An antibody Fv against the C-terminal domain of a protochlorophyllide reductase subunit B-like protein

Let's begin with the surface this antibody covers: a loop carrying neighbouring phenylalanines into a helix rich in lysine and arginine, together with the end of the chain. It belongs to a light-independent protochlorophyllide reductase subunit B-like C-terminal domain-containing protein from Cyanophyceae.

Here is the target: MPTIENKLWKIRQKIMEWSPEAEAKLKEIPFFVRPAARKKIEKFAIDKQETLITVELYLQAKAKFN

And here is the starting Fv: VH: QVQLVQSGAEVKKPGSSVKVSCKASGGSSSKLQVHWVRQAPGQGLEWMGEIVTIFRALDYNQRFKGRVTITADESTSTAYMELSSLRSEDTAVYYCARTFSDPSGIDYFIWGQGTLVTVSS VL: DIVMTQTPLSLSVTPGQPASISCRSSQSLVRSNGENLLHWYLQKPGQSPQLLIYEASNRASGVPDRFSGSGSGTDFTLKISRVEAEDVGVYYCMQGYGYPYTFGQGTKLEIK

A model of the two together, with the target as the first chain:
Amino acid sequence: MPTIENKLWKIRQKIMEWSPEAEAKLKEIPFFVRPAARKKIEKFAIDKQETLITVELYLQAKAKFN
Amino acid sequence: QVQLVQSGAEVKKPGSSVKVSCKASGGSSSKLQVHWVRQAPGQGLEWMGEIVTIFRALDYNQRFKGRVTITADESTSTAYMELSSLRSEDTAVYYCARTFSDPSGIDYFIWGQGTLVTVSS
Amino acid sequence: DIVMTQTPLSLSVTPGQPASISCRSSQSLVRSNGENLLHWYLQKPGQSPQLLIYEASNRASGVPDRFSGSGSGTDFTLKISRVEAEDVGVYYCMQGYGYPYTFGQGTKLEIK
């Protein structure tokens, strides 16, 4: 049985959204790269307590990991 | 035309290590993403891990319990996979696979020729 | 791990006839943006695998249009509208949704 904290964690994971512009930026890299990139960028956003991936956040993450 | 050339076949004893290289040549891609996949004789495909330099992402299949190390040298366009503590069930063909995009934005996913690693006592 | 189940495991087809291969995953492979992270590969006899279809329905560059992919969520299908001799080999589906990435068991296609 999941705990209340596990349920909240799962709910938070569902609210991580990408703006259409950020999705378009992600599509500029090869499609097989995108899942790994998503994982890194979403982790970066979570660490900044953000729930929306904007182009600005995408570029910040790319610069950090470049 | 992009090609992936892997290092040659190896015969190894149990308990030793093997390091397989995968060199890319040709093409215009500046990004390096390499998957490692193995295939035991007569069996299907098993994903081992990947390295993606653009986001410094490195992920392993935990079934290997830390026995796999994947590295890349961007200056030579070469990726490496090292498997340690070899066992007979590690006998397989080891493939690298790489993505790239051409100037038109078309994505490709190509595989190396495979490297047979035979583990026998 | 996400389990990928292919059916059939073996298929004999008369040249010019259609073929259909099913792949089912133990959990959904669709992301919230609608992408289905399911890919199809062909391994011809004695060769390395080659990409046929990515993200369920997109043909890789150079793949003939007689190959098509469909499906969403947990159920996916690869279709060959008219099988040719060069299509023989083993077909694999692969999920790219969750680590570790996993393959189906393969479907061997032969000409009858």
């Amino acid at each position: 049985m999941p705990t209340i904290e596990n349920k909240l964690w799962k709910i938070r994971q569902k609210i991580m959204e990408w703006s259409p512009e950020a999705e378009a930026k992600l599509k500029e890299i090869p499609f097989f790269v995108r899942p790994a990139a998503r994982k890194k960028i979403e982790k970066f956003a979570i660490d900044k307590q953000e729930t929306l991936i904007t182009v600005e956040l995408y570029l910040q993450a790319k610069a950090k990991f470049n | 035309q992009v090609q992936l050339v892997q290092s040659g076949a190896e015969v190894k004893k149990p308990g030793s290590s093997v390091k397989v290289s995968c060199k890319a040549s040709g093409g215009s891609s500046s990004k390096l993403q390499v998957h490692w996949v193995r295939q035991a004789p007569g069996q299907g495909l098993e994903w081992m891990g990947e390295i993606v330099t653009i986001f410094r992402a490195l992920d392993y299949n935990q079934r290997f319990k830390g026995r796999v190390t994947i590295t890349a040298d961007e200056s030579t366009s070469t990726a490496y996979m090292e498997l340690s503590s070899l066992r007979s069930e590690d006998t397989a063909v080891y493939y690298c696979a790489r993505t790239f995009s051409d100037p038109s934005g078309i994505d490709y996913f190509i595989w190396g020729q495979g490297t047979l690693v035979t583990v026998s006592s | 791990d996400i389990v990928m189940t292919q059916t059939p495991l073996s298929l004999s087809v008369t040249p010019g006839q259609p073929a259909s291969i099913s792949c089912r995953s133990s959990q959904s492979l669709v992301r919230s943006n609608g992408e289905n992270l399911l890919h199809w590969y062909l391994q011809k006899p004695g060769q390395s695998p080659q990409l046929l279809i990515y993200e369920a329905s997109n043909r890789a560059s150079g793949v003939p249009d007689r190959f098509s992919g469909s499906g969403s969520g947990t159920d996916f299908t690869l279709k060959i509208s008219r099988v040719e001799a060069e299509d023989v080999g083993v077909y694999y589906c692969m999920q790219g949704y969750g680590y570790p990435y996993t393959f189906g068991q393969g479907t061997k296609l032969e000409i009858k």

Every structure and every effect on binding comes from computation, with nothing measured. Binder residues are marked HC or LC for heavy or light chain, and unmarked residues are the target's. Numbering is sequential along each chain.

Round 1. Here's what LC Y54L with LC Y99H does to this binder: it lowers predicted affinity. In the starting design, framework residue LC Tyr54 rests against Phe31, and LC Tyr99 in CDR-L3 against Lys39. The smaller replacements may cover these partners less well, but the variant cannot be placed reliably, and neither substitution can be singled out. The starting design remains the current lead.

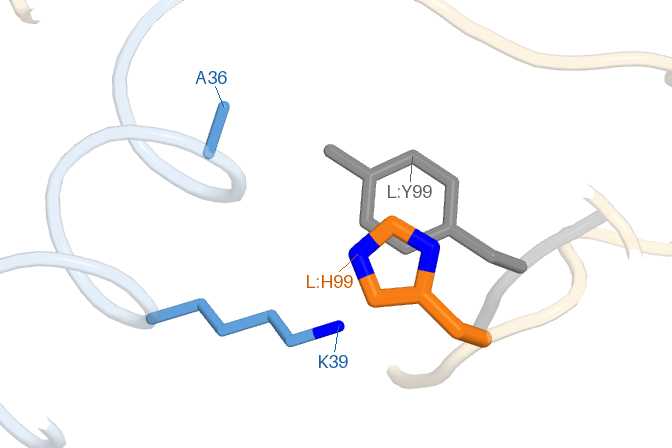
LC Y99H beside target Ala36 and Lys39, with the old side chain gray, the new one orange and target residues blue. Here and below, any dashes link polar atoms that lie close in one sampled model; the text goes by what most predictions agree on, which may be fewer bonds.

Round 2. The computed verdict on LC E55D is strongly affinity-enhancing. In CDR-L2, LC Glu55 only grazes Phe31 and Arg34, whereas the aspartate sits against Phe31. Elsewhere, HC Val52 gains contact with Ala36, LC Glu35 reaches Phe31 and HC Asp107 trades Pro30 for Phe32, although HC Arg56 loses its hydrogen bond to the Lys64 backbone. The same charge on a shorter side chain may let the phenylalanines seat better. This becomes the current lead.

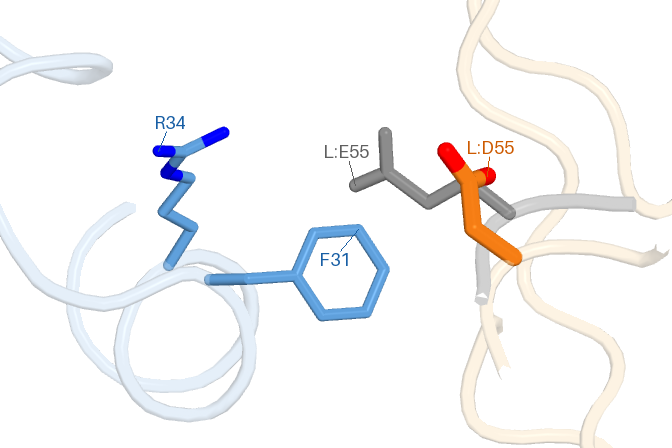
LC E55D with target Phe31 and Arg34.

Round 3. Once HC Q33N and LC E35D are made, the modelled interaction is weakened. Both shorten a side chain by one carbon. In CDR-H1, HC Asn33 keeps the contact with Val33 but loses the glutamine's hydrogen bond to the Phe32 backbone. In CDR-L1, LC Asp35 gives up Phe31 and a salt bridge to Arg34, pairing with Lys27 instead. Lost reach at either position could be the cause, and we keep neither.

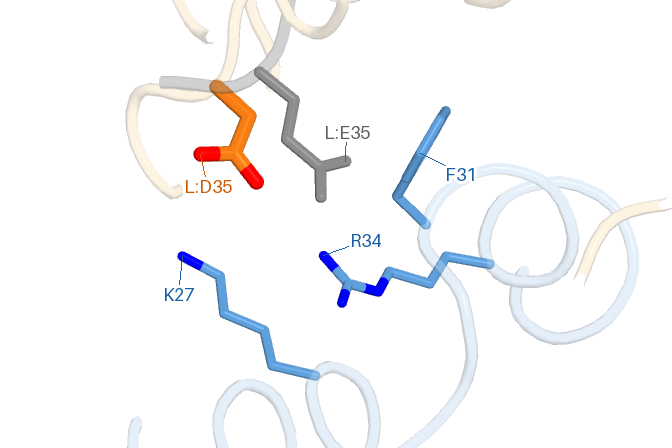
LC E35D with target Lys27, Phe31 and Arg34.

Round 4. For the binder carrying LC L37D and LC Y99L, predicted association is strongly disfavored relative to the current lead. LC Leu37 in CDR-L1 lies against Phe31, and LC Tyr99 against Lys39. The variant has no dependable binding geometry. Burying a carboxylate beside a phenyl ring is plausibly costly, though losing the tyrosine may matter too.

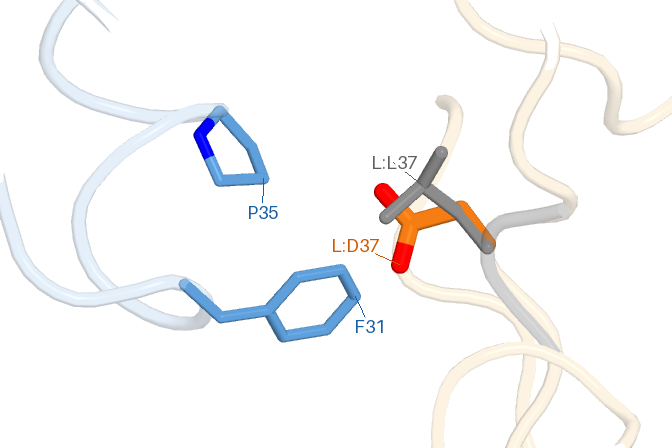
LC L37D laid onto the earlier design's pose, with target Phe31 and Pro35.

Round 5. Here's what HC F55Q with LC H39V does: it sharply lowers expected affinity. HC Phe55 in CDR-H2 nestles among Ile29, Val33, Ala37 and Lys62, while LC His39 touches Phe31 and Phe32. With both rings gone, no convincing complex emerges, perhaps because two separate patches lose their packing at once.

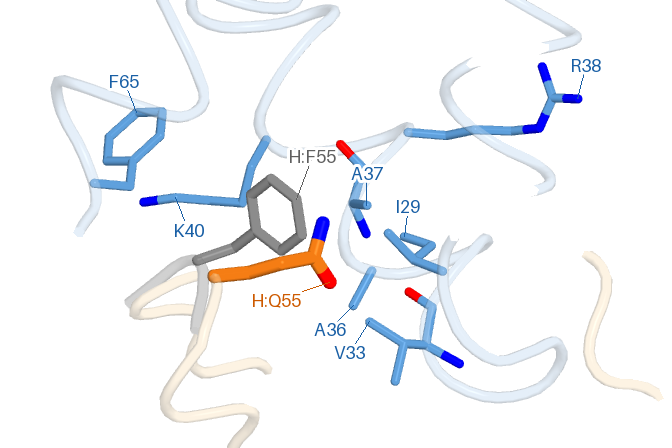
HC F55Q laid onto the earlier design's pose, with target Ile29, Val33, Ala36, Ala37, Arg38, Lys40 and Phe65.

Round 6. The prediction for HC E50Y is strongly affinity-reducing. HC Glu50 in CDR-H2 merely brushes Ala36, yet with tyrosine there the binder's placement becomes uncertain. The contacts don't explain this, though there may simply be no room for a large ring.

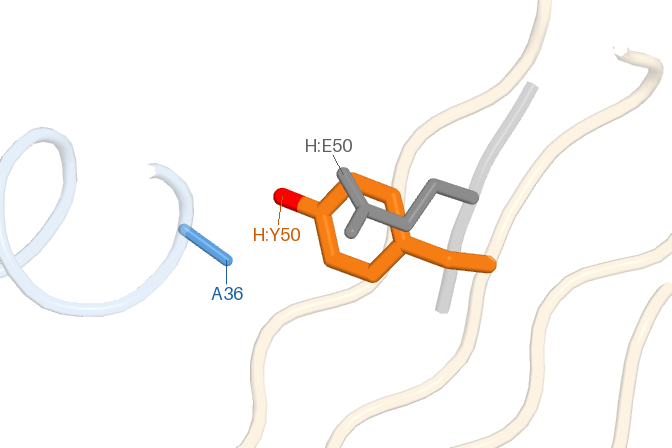
HC E50Y with target Ala36.

Round 7. Once HC A57E and LC D55I are made, the predicted interaction is badly undermined. HC Ala57 lies against Lys40 and LC Asp55 against Phe31, and their replacements yield no trustworthy arrangement. Glutamate near lysine sounds attractive, but it may crowd a spot that fits alanine. Equally, a branched, uncharged isoleucine may not suit the space near Arg34.

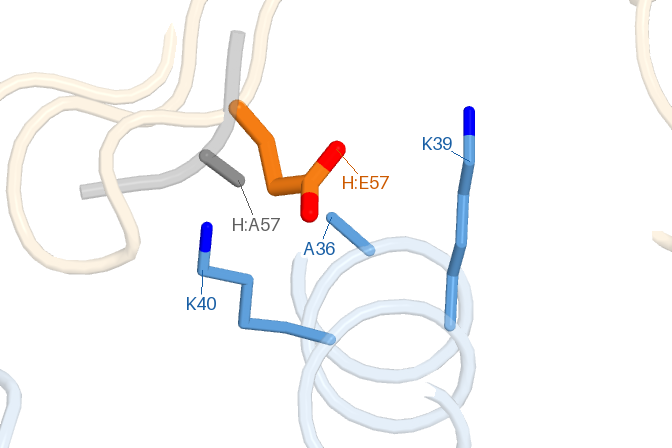
HC A57E with target Ala36, Lys39 and Lys40.

Round 8. For the binder carrying HC S101K and HC F109E, both in CDR-H3, modelled association is favored over the current lead. HC Ser101 touches only Pro30. The lysine stretches along Glu28, Ile29 and Pro30 and hydrogen-bonds to the Lys27 backbone, despite approaching positive Arg34. HC Glu109 meets Phe31, where the old phenylalanine met Phe32. Among other shifts, HC His35 reaches Phe32 and HC Lys31 bonds to Asn66, while HC Asp107 leaves Phe32. Broader coverage of the loop may explain the gain, but the credit belongs to the pair, and both are carried forward.

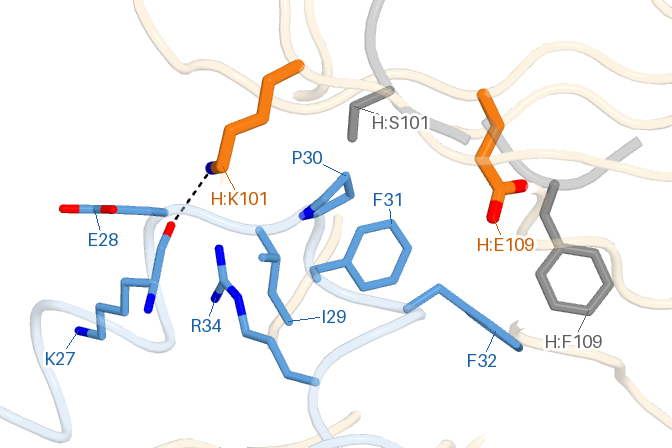
HC S101K and HC F109E with target Lys27 through Phe32, and Arg34.

Round 9. Here's what HC R56P with HC K101P does: it greatly lowers computed affinity. HC Arg56 hydrogen-bonds to Lys40 through its own backbone and also bonds to the backbone of Phe65, while HC Lys101 holds the loop we just saw. Proline offers no hydrogen-bond donor and restricts the backbone, which may be why no clear binding mode survives.

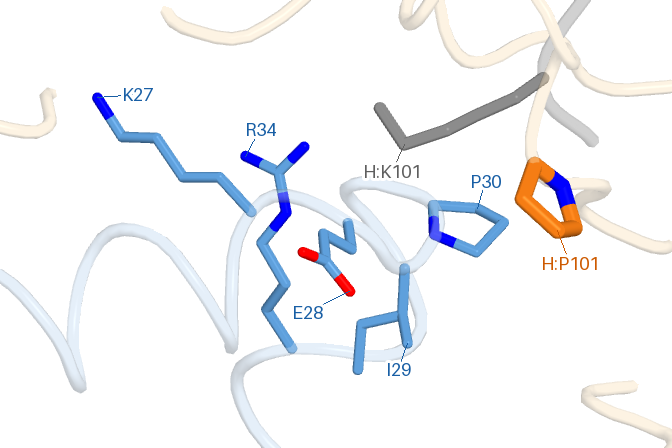
HC K101P laid onto the earlier design's pose, with target Lys27 through Pro30, and Arg34.

Round 10. The computed verdict on HC D59R with LC D55R is strongly affinity-reducing. In the current lead, HC Asp59 forms a salt bridge with Lys39, and LC Asp55 with Arg34. The variant cannot be positioned with confidence. Repulsion is the likely reason, since both substitutions bring positive charge to an already positive helix.

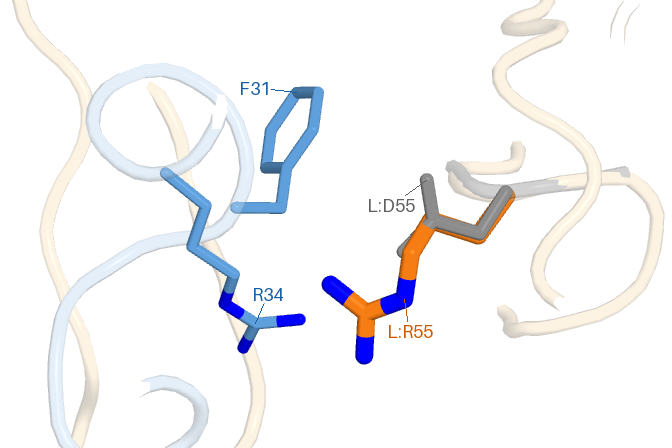
LC D55R laid onto the earlier design's pose, with target Phe31 and Arg34.

Round 11. Once LC G96T is made, the predicted interaction is strengthened. LC Gly96 in CDR-L3 hardly reaches Pro35, whereas threonine supplies a side chain that presses against Phe32. No other contacts change, so it probably fills a small gap beside that ring. The substitution joins the current lead.

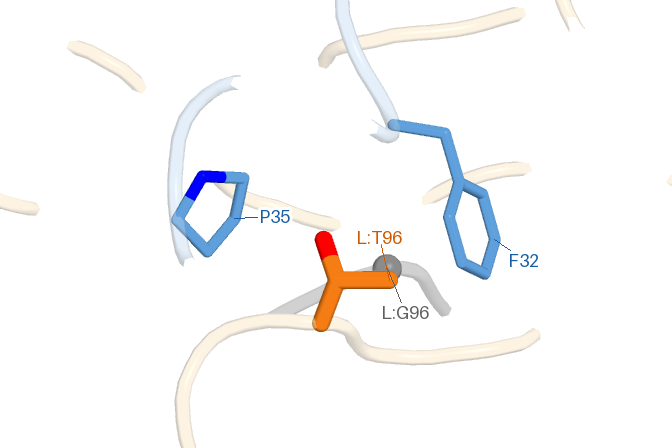
LC G96T with target Phe32 and Pro35.

Round 12. For the binder carrying HC I54A, expected association is on par with the current lead. HC Ile54 skims Lys62, Phe65 and Asn66, and alanine still skims the last two. Next door, HC Phe55 exchanges Lys62 for Ile29 and Phe65. The isoleucine's bulk seems to contribute little, and the current lead stands.

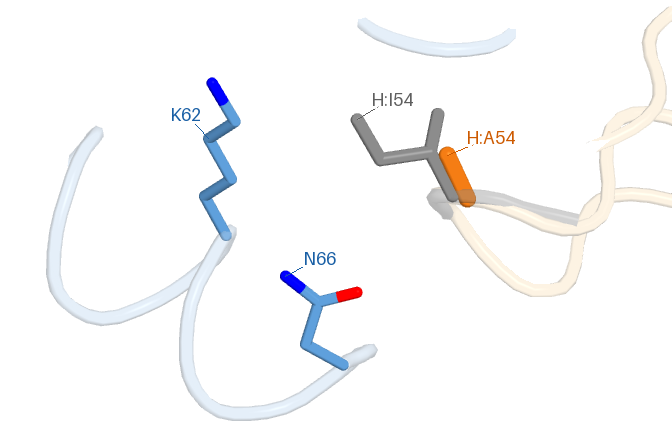
HC I54A with target Lys62 and Asn66.

Round 13. Here's what HC F55W with HC E109D does: it leaves predicted affinity about the same. Tryptophan keeps the phenylalanine's contacts with Ala37, Lys40, Ile41 and Lys62, and adds Tyr58, Ala61 and Phe65. Meanwhile, the shorter HC Asp109 loses hold of Phe31. A gain and a loss may cancel, or neither may matter much. We don't carry them forward.

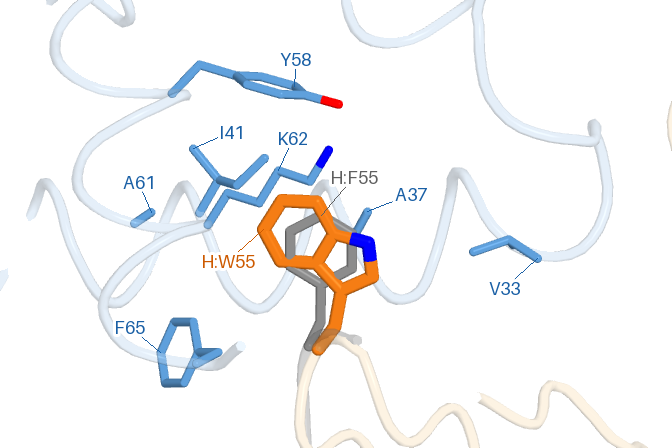
HC F55W with target Val33, Ala37, Ile41, Tyr58, Ala61, Lys62 and Phe65.

Round 14. The prediction for LC E35D alone is affinity-neutral, so the glutamate stays. Again the salt bridge moves from Arg34 to Lys27, and apparently either partner will do. That points toward HC Q33N as the trouble in round 3, although the surrounding design has since changed.

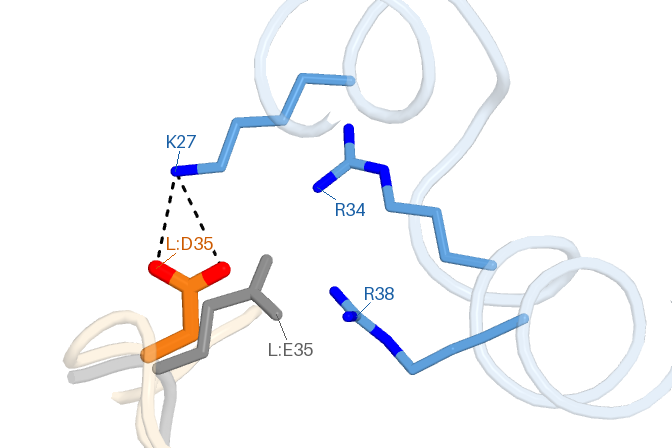
LC E35D with target Lys27, Arg34 and Arg38.

Round 15. Once HC T99S and LC T96N are made, the modelled interaction is about as strong as in the current lead. HC Thr99 touches Pro30, Phe31 and Phe32, while serine retains only Phe31. LC Asn96 replaces packing against Phe32 with a hydrogen bond to its backbone, which may offset the lost contact. Neither is adopted.

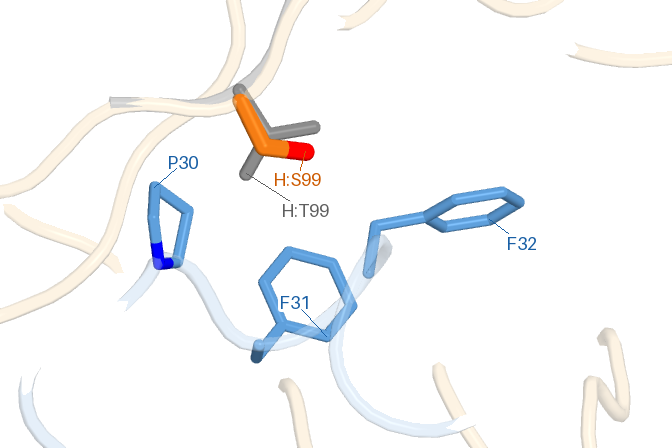
HC T99S with target Pro30, Phe31 and Phe32.

Round 16. For the binder carrying HC E50L and LC Y54F, predicted association is strongly disfavored. HC Leu50 sits against Phe32, where glutamate only brushed Phe32 and Ala36, and LC Phe54 meets Phe31 just as tyrosine did. These contacts don't account for the drop. Both substitutions remove polar groups, and together with round 6 this suggests, without proving, that the HC Glu50 carboxylate matters.

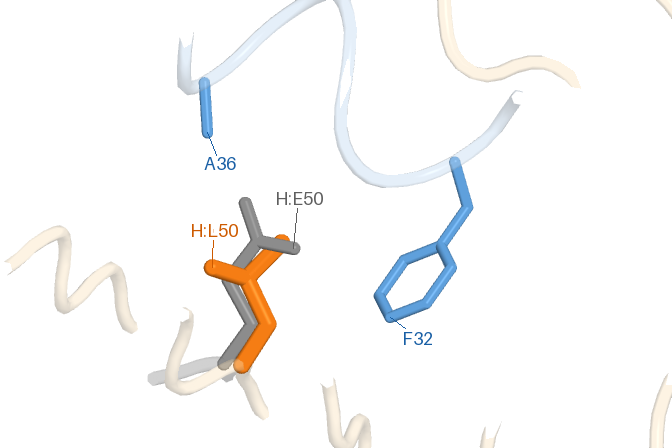
HC E50L with target Phe32 and Ala36.

Round 17. Here's what LC R31Q does: it keeps computed affinity essentially unchanged. LC Arg31 in CDR-L1 lies against Arg38, positive beside positive. Glutamine keeps the contact without the charge, so that repulsion probably costs little. The current lead stays.

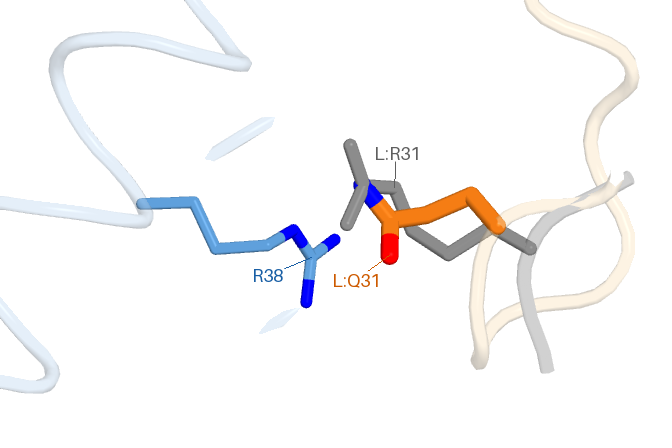
LC R31Q with target Arg38.

The best design overall is therefore the one from round 11, carrying LC E55D, HC S101K, HC F109E and LC G96T. Its interface is confidently modelled, and it is predicted to bind far better than the starting design.

Here is its sequence: VH: QVQLVQSGAEVKKPGSSVKVSCKASGGSSSKLQVHWVRQAPGQGLEWMGEIVTIFRALDYNQRFKGRVTITADESTSTAYMELSSLRSEDTAVYYCARTFKDPSGIDYEIWGQGTLVTVSS VL: DIVMTQTPLSLSVTPGQPASISCRSSQSLVRSNGENLLHWYLQKPGQSPQLLIYDASNRASGVPDRFSGSGSGTDFTLKISRVEAEDVGVYYCMQTYGYPYTFGQGTKLEIK

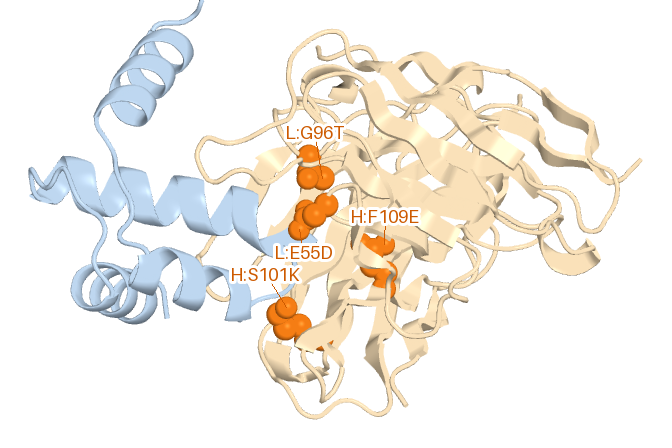
The whole final complex, with the target pale blue, the binder pale orange and side chains that differ from the start as orange spheres.

So what does this target want? First, the predictions favor a close fit around Phe31 and Phe32. LC His39, LC Leu51, LC Tyr54 and HC Asp107 surround Phe31, while HC His35, LC Met94, LC Tyr101 and a small side chain such as LC Thr96 line Phe32. They also favor the long HC Lys101 along the target loop, in combination with HC Glu109.

Second, they favor acids facing the basic helix: HC Asp59 toward Lys39, and HC Asp107, LC Glu35 and the short LC Asp55 toward Arg34. Third, they favor an aromatic ring at HC position 55 over Ala37 and Ile41, with HC Arg56 bonding beside it, though much of this evidence comes from paired substitutions.

HC Ile54, LC Arg31 and LC Glu35 each tolerate the single replacement tried. The predictions argue against reversing the acids' charges, putting proline at the hydrogen-bonding loop positions, stripping rings or hydrophobic cover from the interface, and swapping HC Glu50 for a bulky uncharged residue, however little it appears to touch.